# Side-chain choices for a minibinder against a Hymenobacter helix-turn-helix regulator

The target is a helix-turn-helix transcriptional regulator from Hymenobacter, or possibly one domain of it: MTRKRIIMDWYALSDMAAVREIGRNLQLIRLNQDISQQELAVQTGVSRFTISQVENGRPASTLTLVQLLRALGRLDVLEVLEESATISPLQAARLVGQQRQRARRRDEDASTTGL

The starting minibinder has 71 residues: SVEEELAAADKLDDELIDIFYPINDAIDAMEADPAVSKETTERAEDIVDRIQEAINDAMNDLHRRLRARLQ

In silico complex, binder last:
């Protein structure tokens, strides 16, 4: 079956609506292969409870997502996350130099008094 | 037998799914209710998510242990 909605406007979704859409698509991937939740549970070691919750739009750990996609033979879905460094050679050199962006260190309030 | 224990674990999965159906509906209703602040909904979601995570871990471990005995 060809999905007419291949292009979803993800920017229009709230975060929870996006999570629900992920769960719905995982369910469709499973159903398109005629695999039951029980069969997927046996193959992955993920309980049917967990699979049901994920497919019904509850948040899942990244590990659970990977486990389900692997069992469904769809790790290719994750290729959309691949990113190339197209920054300047200087910026690329900084990344190689392991300046792990401690700049993401928000105002380090975890050290309220000098930790 | 291990097969009987697996069937009981599967039944427990079914029961947990049924229990969480109205819980998830209640969270969805809070999200849609303009009288409920976003902060209150997020707190409720966090509580439910933490409970669900503990159940996920327990049930995943139960099934893995039982299936290891079947092999």
């Amino acid at each position: 079956m060809t999905r007419k909605r291949i292009i979803m406007d993800w920017y229009a979704l709230s975060d929870m609506a996006a999570v629900r859409e992920i769960g719905r698509n995982l369910q469709l991937i499973r159903l398109n292969q005629d695999i039951s939740q029980q069969e997927l549970a046996v193959q992955t070691g993920v309980s049917r409870f967990t699979i049901s919750q994920v497919e019904n739009g509850r948040p899942a750990s990244t590990l659970t997502l990977v486990q389900l996609l692997r069992a469904l033979g769809r790790l290719d879905v994750l290729e959309v996350l691949e990113e190339s460094a197209t920054i300047s050679p200087l910026q690329a050199a900084r990344l190689v130099g392991q300046q792990r962006q401690r700049a993401r260190r928000r105002d380090e309030d975890a050290s309220t008094t000098g930790l | 037998s291990v097969e009987e224990e697996l069937a009981a674990a599967d039944k427990l999965d079914d029961e947990l799914i049924d229990i969480f159906y109205p819980i998830n509906d209640a969270i969805d209703a809070m999200e849609a209710d303009p009288a409920v602040s976003k902060e209150t909904t997020e707190r409720a979601e966090d509580i439910v998510d933490r409970i669900q995570e503990a159940i996920n871990d327990a049930m995943n471990d139960l099934h893995r242990r039982l299936r290891a005995r079947l092999q």

The site centres on target F49, which is surrounded by L16, I17 and F20 from the binder's first helix and Q52 and I55 from its second. The rim is more polar. Target S47, T50 and Q53 offer hydrogen bonds, while target R48, R20 and R58 form salt bridges with binder D14, E31 and D49, respectively.

All structures and binding effects here come from computation rather than measurement. Each candidate is built on, and compared with, the best design so far, called the parent sequence.

## D49N and N56S

The first candidate combines D49N and N56S, and predicted binding rises. On helix 2, binder N49 gives up the salt bridge to target R58 but stays against target P59, while the smaller S56 keeps both the hydrogen bond and the packing with target T50. Elsewhere, binder E45 gains a salt bridge to target R20, and binder N24 stops packing against target R58.

Serine may do the same job in less space, but neither mutation can be credited alone. Both enter the parent sequence.

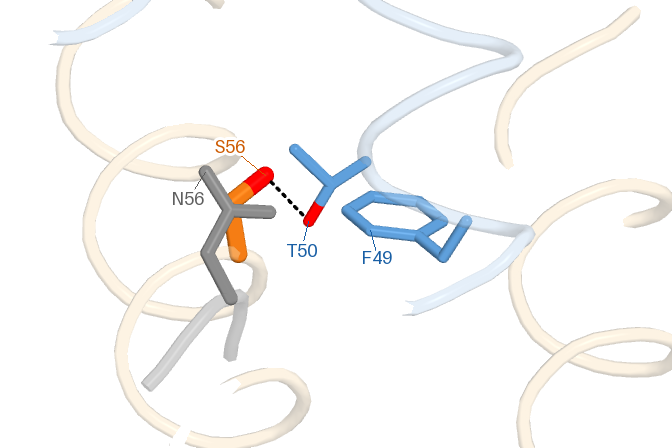
Binder N56S beside target F49 and T50, with the old side chain in gray, the new one in orange and the target's residues in blue. These views use one predicted model apiece and draw its polar contacts as dashes; the discussion ignores those that don't recur across predictions.

## I17F and E31A

In the I17F and E31A variant, the modelled interaction is greatly weakened. In the parent, binder I17 nestles against target R48, F49 and S52, and binder E31 pairs with target R20. The candidate cannot be placed reliably on the target, so its contacts are unknown. A phenyl ring may crowd the space that isoleucine fills, and alanine cannot form a salt bridge; either could contribute. The parent sequence stays.

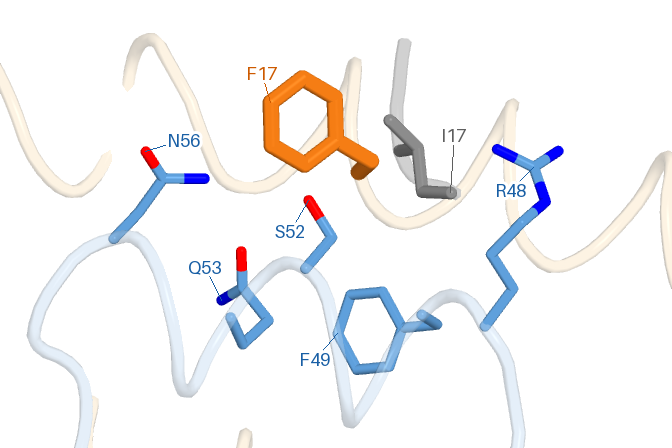
Binder I17F with target R48, F49, S52, Q53 and N56.

## I17Y

Following I17Y alone, predicted binding is sharply reduced. No dependable binding geometry emerges to show what replaces the isoleucine's contacts with target R48, F49 and S52. Because binder E31 is intact this time, an aromatic substitution at position 17 is enough to cause a large loss, plausibly because a long, flat ring fits poorly where a compact branched chain sits. I17 is retained.

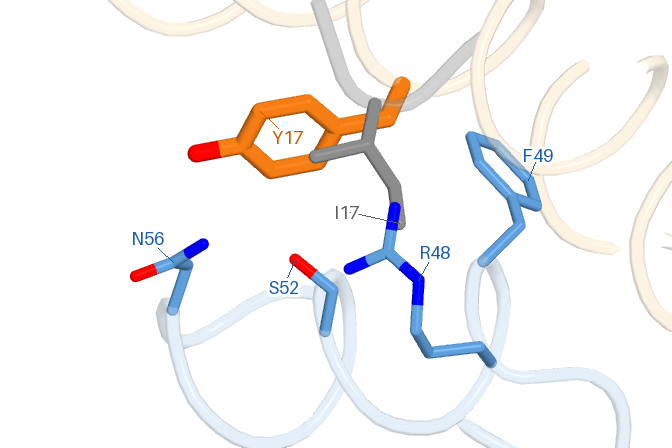
Binder I17Y with target R48, F49, S52 and N56.

## D13R and N24D

Carrying D13R and N24D, the candidate is expected to bind far more weakly than the parent sequence. Binder D13 normally lies against target R48 and hydrogen-bonds to the backbone of target F49, while binder N24 hydrogen-bonds to target Q53 and R58.

The variant's placement is too uncertain to read contacts from. Arginine at 13 could repel target R48, and aspartate at 24 loses the amide's ability to donate hydrogen bonds, but their effects cannot be separated. Neither is kept.

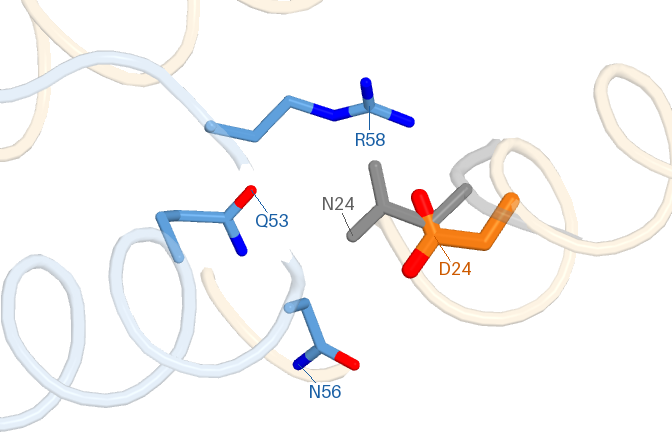
Binder N24D near target Q53, N56 and R58, with the variant superimposed on the earlier design's pose.

## E53L

The predicted affinity conferred by E53L exceeds that of the parent sequence. The glutamate on binder helix 2 only grazes target P59, whereas leucine settles against both target P59 and A60. Proline and alanine present nonpolar side chains, which leucine can probably cover without the cost of stripping water from a charge. L53 is carried forward.

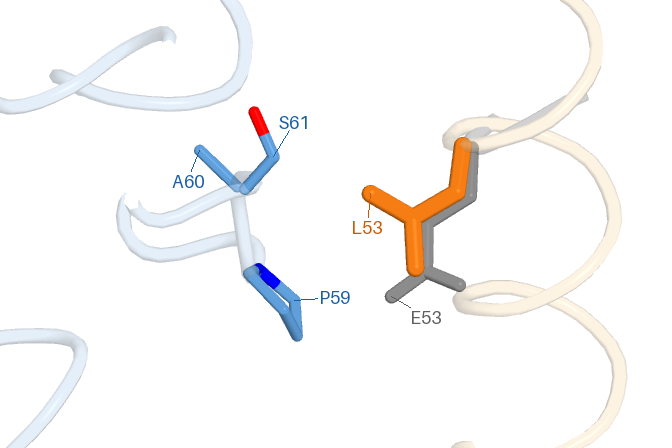
Binder E53L beside target P59, A60 and S61.

## D13Q and L16Y

With D13Q and L16Y, binding drops steeply, according to the model. In the current parent, binder D13 and L16 both rest against target F49; the candidate finds no well-defined position on the target. Both replacements are larger, so crowding around that phenylalanine is one possibility, and losing the negative charge near target R48 is another. The pair is set aside.

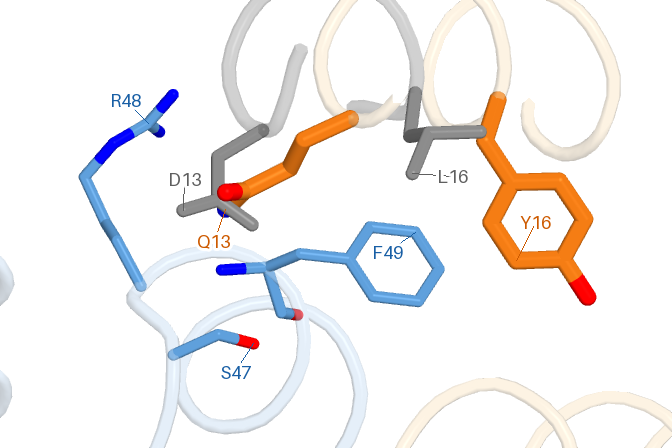
Binder D13Q and L16Y with target S47, R48 and F49.

## D13Y

In the D13Y variant, the predicted interaction is much weaker. The parent's aspartate sits against target F49, but with tyrosine the model gives no trustworthy arrangement of the complex. This single mutation shows that binder position 13 is sensitive in its own right, perhaps because only a short side chain fits so near the target's backbone. D13 stays.

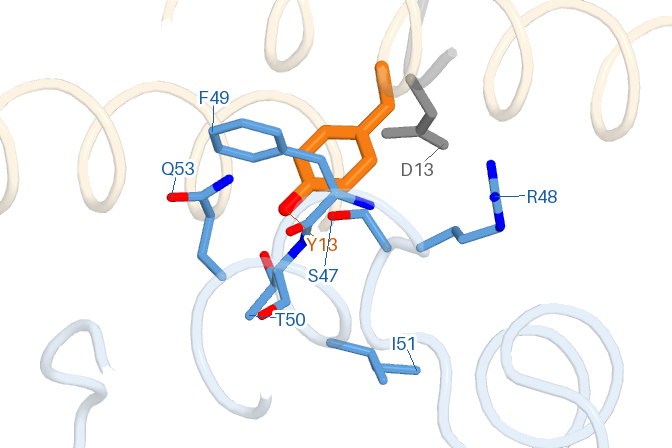
Binder D13Y near target S47, R48, F49 and T50, with the variant overlaid on the earlier design's pose.

## I17Y in the L53 background

Following I17Y, now in a parent that carries L53, computed binding is again greatly reduced. This time the contacts can be read: tyrosine still meets target S52 but loses the isoleucine's packing with target R48 and F49. Binder Q52 also comes away from target R58. The ring apparently fails to seat at the centre of the site, and the disturbance may reach the other helix. The parent sequence keeps I17.

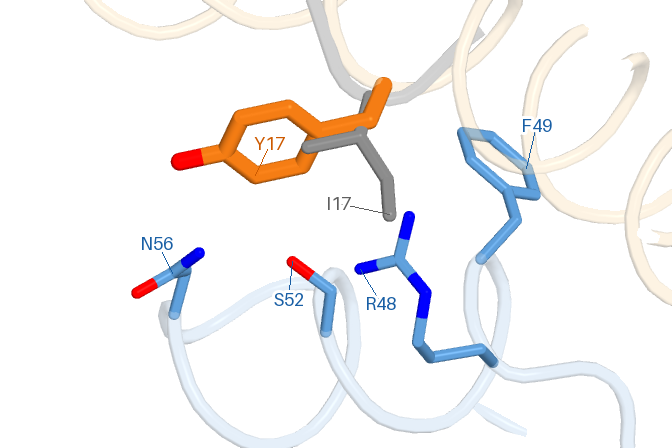
Binder I17Y among target R48, F49, S52 and N56.

## Q52V

Carrying Q52V, the candidate is predicted to bind more strongly than the parent sequence. Binder Q52 lies against target Q53 and R58 and hydrogen-bonds to the backbone of target P59. Valine keeps the packing and gives up that bond, while binder N49 gains a hydrogen bond to target R58.

A compact nonpolar side chain may be cheaper to bury here than a flexible amide, and may leave room for its neighbour to engage the arginine. V52 joins the parent sequence.

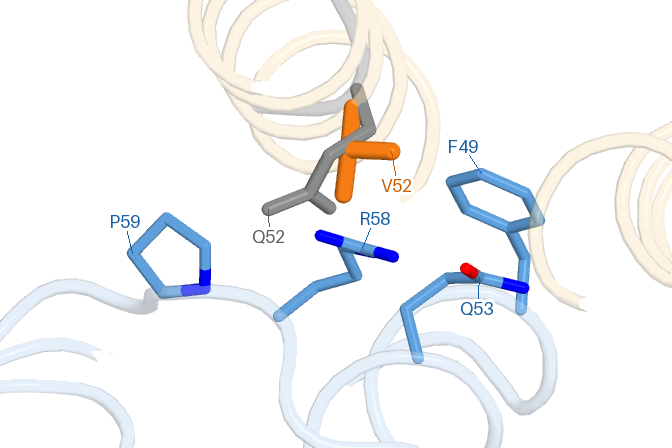
Binder Q52V with target F49, Q53, R58 and P59.

## M59I and N60S

The modelled affinity with M59I and N60S trails that of the parent sequence. Binder I59 makes fuller contact with target S47 than methionine does. Binder S60 keeps hydrogen bonds to target T50 and the S47 backbone, but lacks the asparagine's additional bond to S47 and its contact with target V46. The backbone partner of binder D13 also shifts from target F49 to R48.

Serine's shorter reach is a plausible cause, although the pairing leaves that open. Neither mutation is kept.

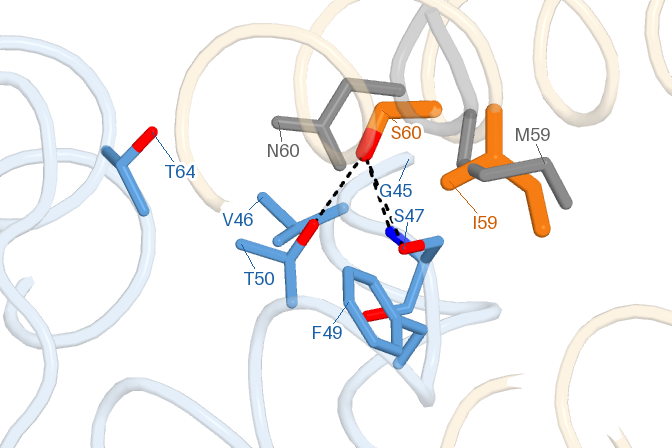
Binder M59I and N60S near target V46, S47, F49 and T50.

## V52Y and M59N

With V52Y and M59N, predicted binding falls a long way. Beyond the valine's contacts with target Q53 and R58, tyrosine reaches target F49 and P59 and hydrogen-bonds to the P59 backbone. Binder N59 adds a hydrogen bond to target S47, which methionine only brushes.

Meanwhile, binder L53 loses target A60, binder S56 loses its packing against target T50, and binder D13 switches its backbone bond from target F49 to R48. The ring may be making its own contacts by pushing its neighbours off theirs, though M59N could share the blame. The parent sequence is unchanged.

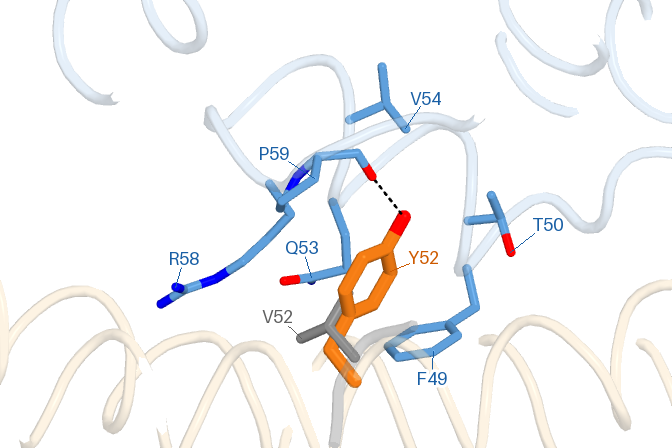
Binder V52Y with target F49, T50, Q53, R58 and P59.

## R67W

In the R67W variant, the computed interaction is weakened. Near the end of helix 2, binder R67 leans on target V42, whereas tryptophan makes no lasting contact with the target. Arginine's flexible chain can probably reach a surface that the rigid indole cannot, so the added hydrophobic area goes unused. R67 stays.

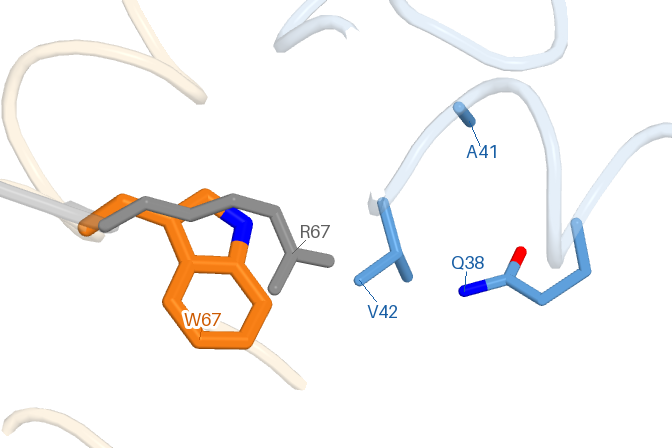
Binder R67W with target Q38, A41 and V42.

## Y21D and E45N

Following Y21D and E45N, predicted binding is enhanced. Binder Y21 has no consistent partner on the target, and aspartate there only skims target S52 and N56. At binder position 45, salt bridges to target R20 and R58 give way to a hydrogen bond with R58. In the core, binder V52 gains contact with target F49 as binder F20 loses target Q53.

The core may settle more favourably, but the contacts do not clearly explain the gain or assign it to either mutation. Both are carried forward.

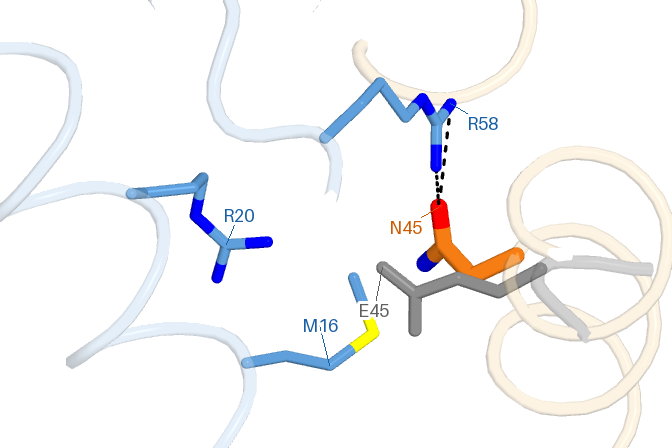
Binder E45N with target M16, R20 and R58.

## L16W

Carrying L16W, the candidate is expected to bind about as well as the parent sequence. Tryptophan lies against target F49 as leucine does, while binder D13 loses its hydrogen bond to that residue's backbone. Binder position 16 seems to have room for a large ring without profiting from it, so L16 remains.

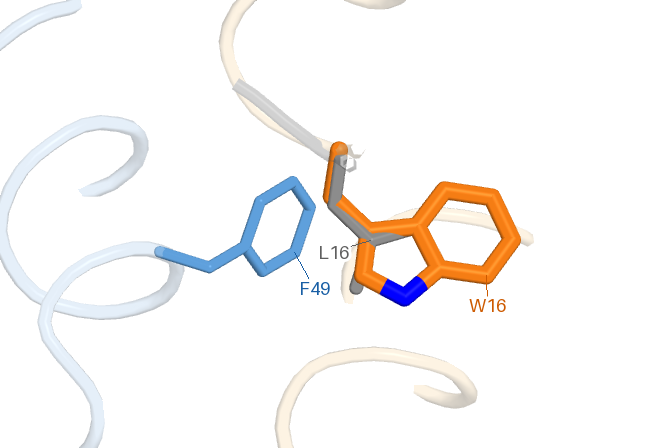
Binder L16W beside target F49.

## N24E and V52Q

The predicted affinity with N24E and V52Q falls below that of the parent sequence. Binder position 24 trades hydrogen bonds with target Q53 and R58 for a salt bridge to R58. Glutamine at binder position 52 recovers its bond to the target P59 backbone but loses the valine's contacts with target F49 and Q53, and binder L53 slips off target P59.

This agrees with the earlier preference for valine, although the share due to N24E is unknown. Neither is adopted.

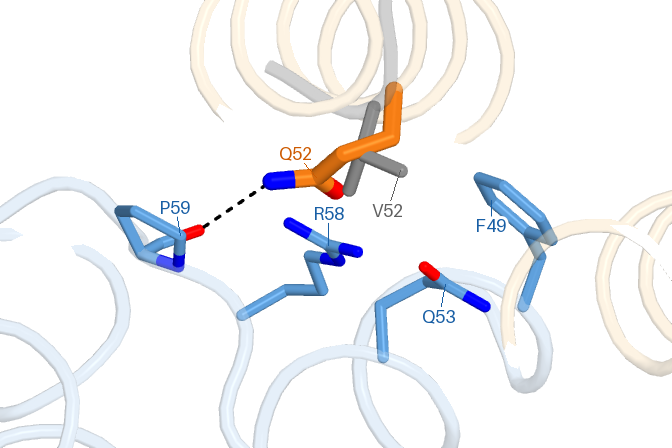
Binder V52Q with target F49, Q53, R58 and P59.

## N60D

With N60D, binding holds roughly steady in the model. Aspartate preserves the hydrogen bonds to target S47 and T50 and the contact with target V46, though it no longer packs against T50. Binder D13 also loses its packing and backbone bond with target F49. The even result suggests that reach and hydrogen-bond acceptance matter more than charge at binder position 60. The parent sequence keeps N60.

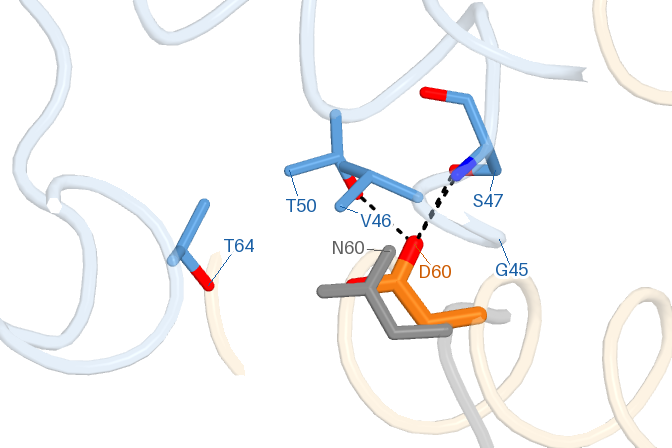
Binder N60D with target G45, V46, S47, T50 and T64.

## S56T

In the S56T variant, the predicted interaction is weakened. Threonine touches target F49 as well as T50, but it loses the serine's hydrogen bond to T50, and binder V52 parts from target F49. The extra methyl group may turn the hydroxyl away from its partner and compete with the valine for space. S56 is retained.

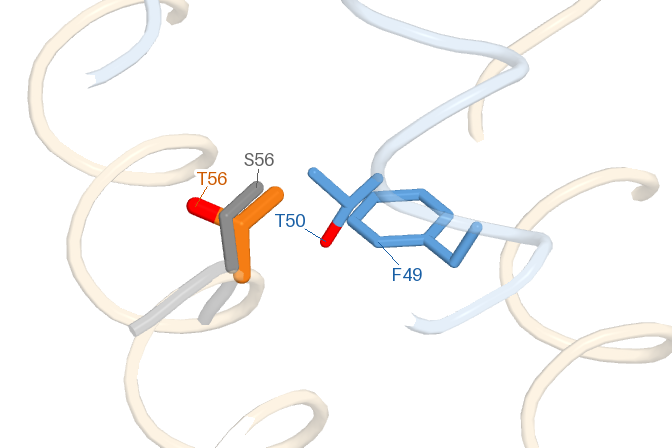
Binder S56T beside target F49 and T50.

## D13E

Following D13E, modelled binding is severely reduced. Binder D13 lies against target R48 and F49 and hydrogen-bonds to the F49 backbone. Glutamate keeps that bond and adds another to the target R48 backbone, but its packing moves to target S47 and R48. Binder V52 loses target F49, while binder F20 regains target Q53.

With the charge unchanged, the extra length probably disturbs the fit around target F49, although these modest shifts do not fully explain so large a loss. D13 stays.

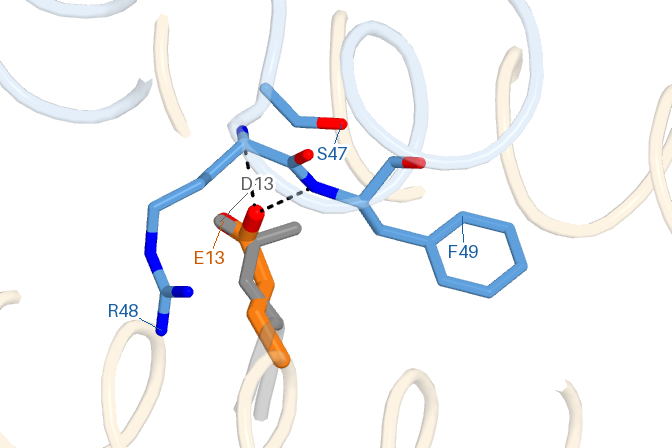
Binder D13E with target S47, R48 and F49.

## The final design and what the target wants

The best design is the candidate that adds Y21D and E45N to D49N, N56S, E53L and Q52V. It is predicted to bind far better than the start, and its interface is modelled with confidence.

Its sequence is: SVEEELAAADKLDDELIDIFDPINDAIDAMEADPAVSKETTERANDIVNRIVLAISDAMNDLHRRLRARLQ

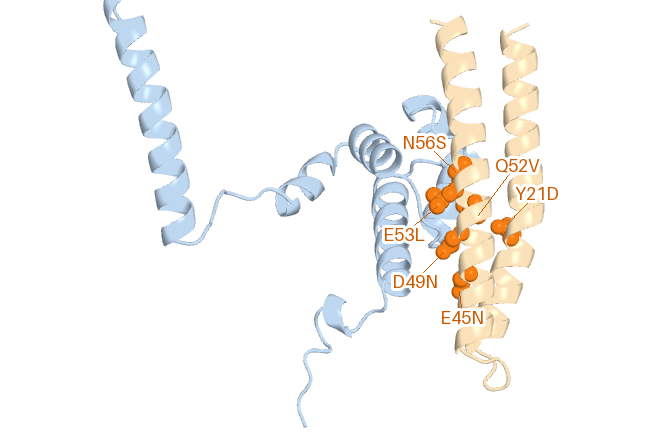
The whole final complex, with the target in pale blue, the binder in pale orange and the side chains that differ from the start as orange spheres.

The predictions favour a close nonpolar fit around target F49, supplied by binder L16, I17, F20, V52 and I55, with binder L53 extending the cover to target P59 and A60. They prefer compact branched side chains at binder positions 17 and 52. Tryptophan is tolerated at 16, but every candidate with an aromatic ring at 17 or 52 fares much worse, although only I17Y is tested alone.

Beside this core, the predictions favour polar side chains of closely matched length. Binder position 13 wants aspartate, and even glutamate is a poor substitute. Serine suits binder position 56, facing target T50, better than threonine does, and either asparagine or aspartate serves at binder position 60, facing target S47 and T50.

At the rim, the favoured design keeps the salt bridges from binder D14 to target R48 and from binder E31 to target R20, along with binder H63 against target S47 and binder R67 against target V42. Around target R58 it uses neutral amides at binder positions 24, 45 and 49, a preference that rests on paired mutations and is therefore tentative. Above all, the predictions argue against adding bulk or length that wins a local contact while displacing the residues around target F49 and T50.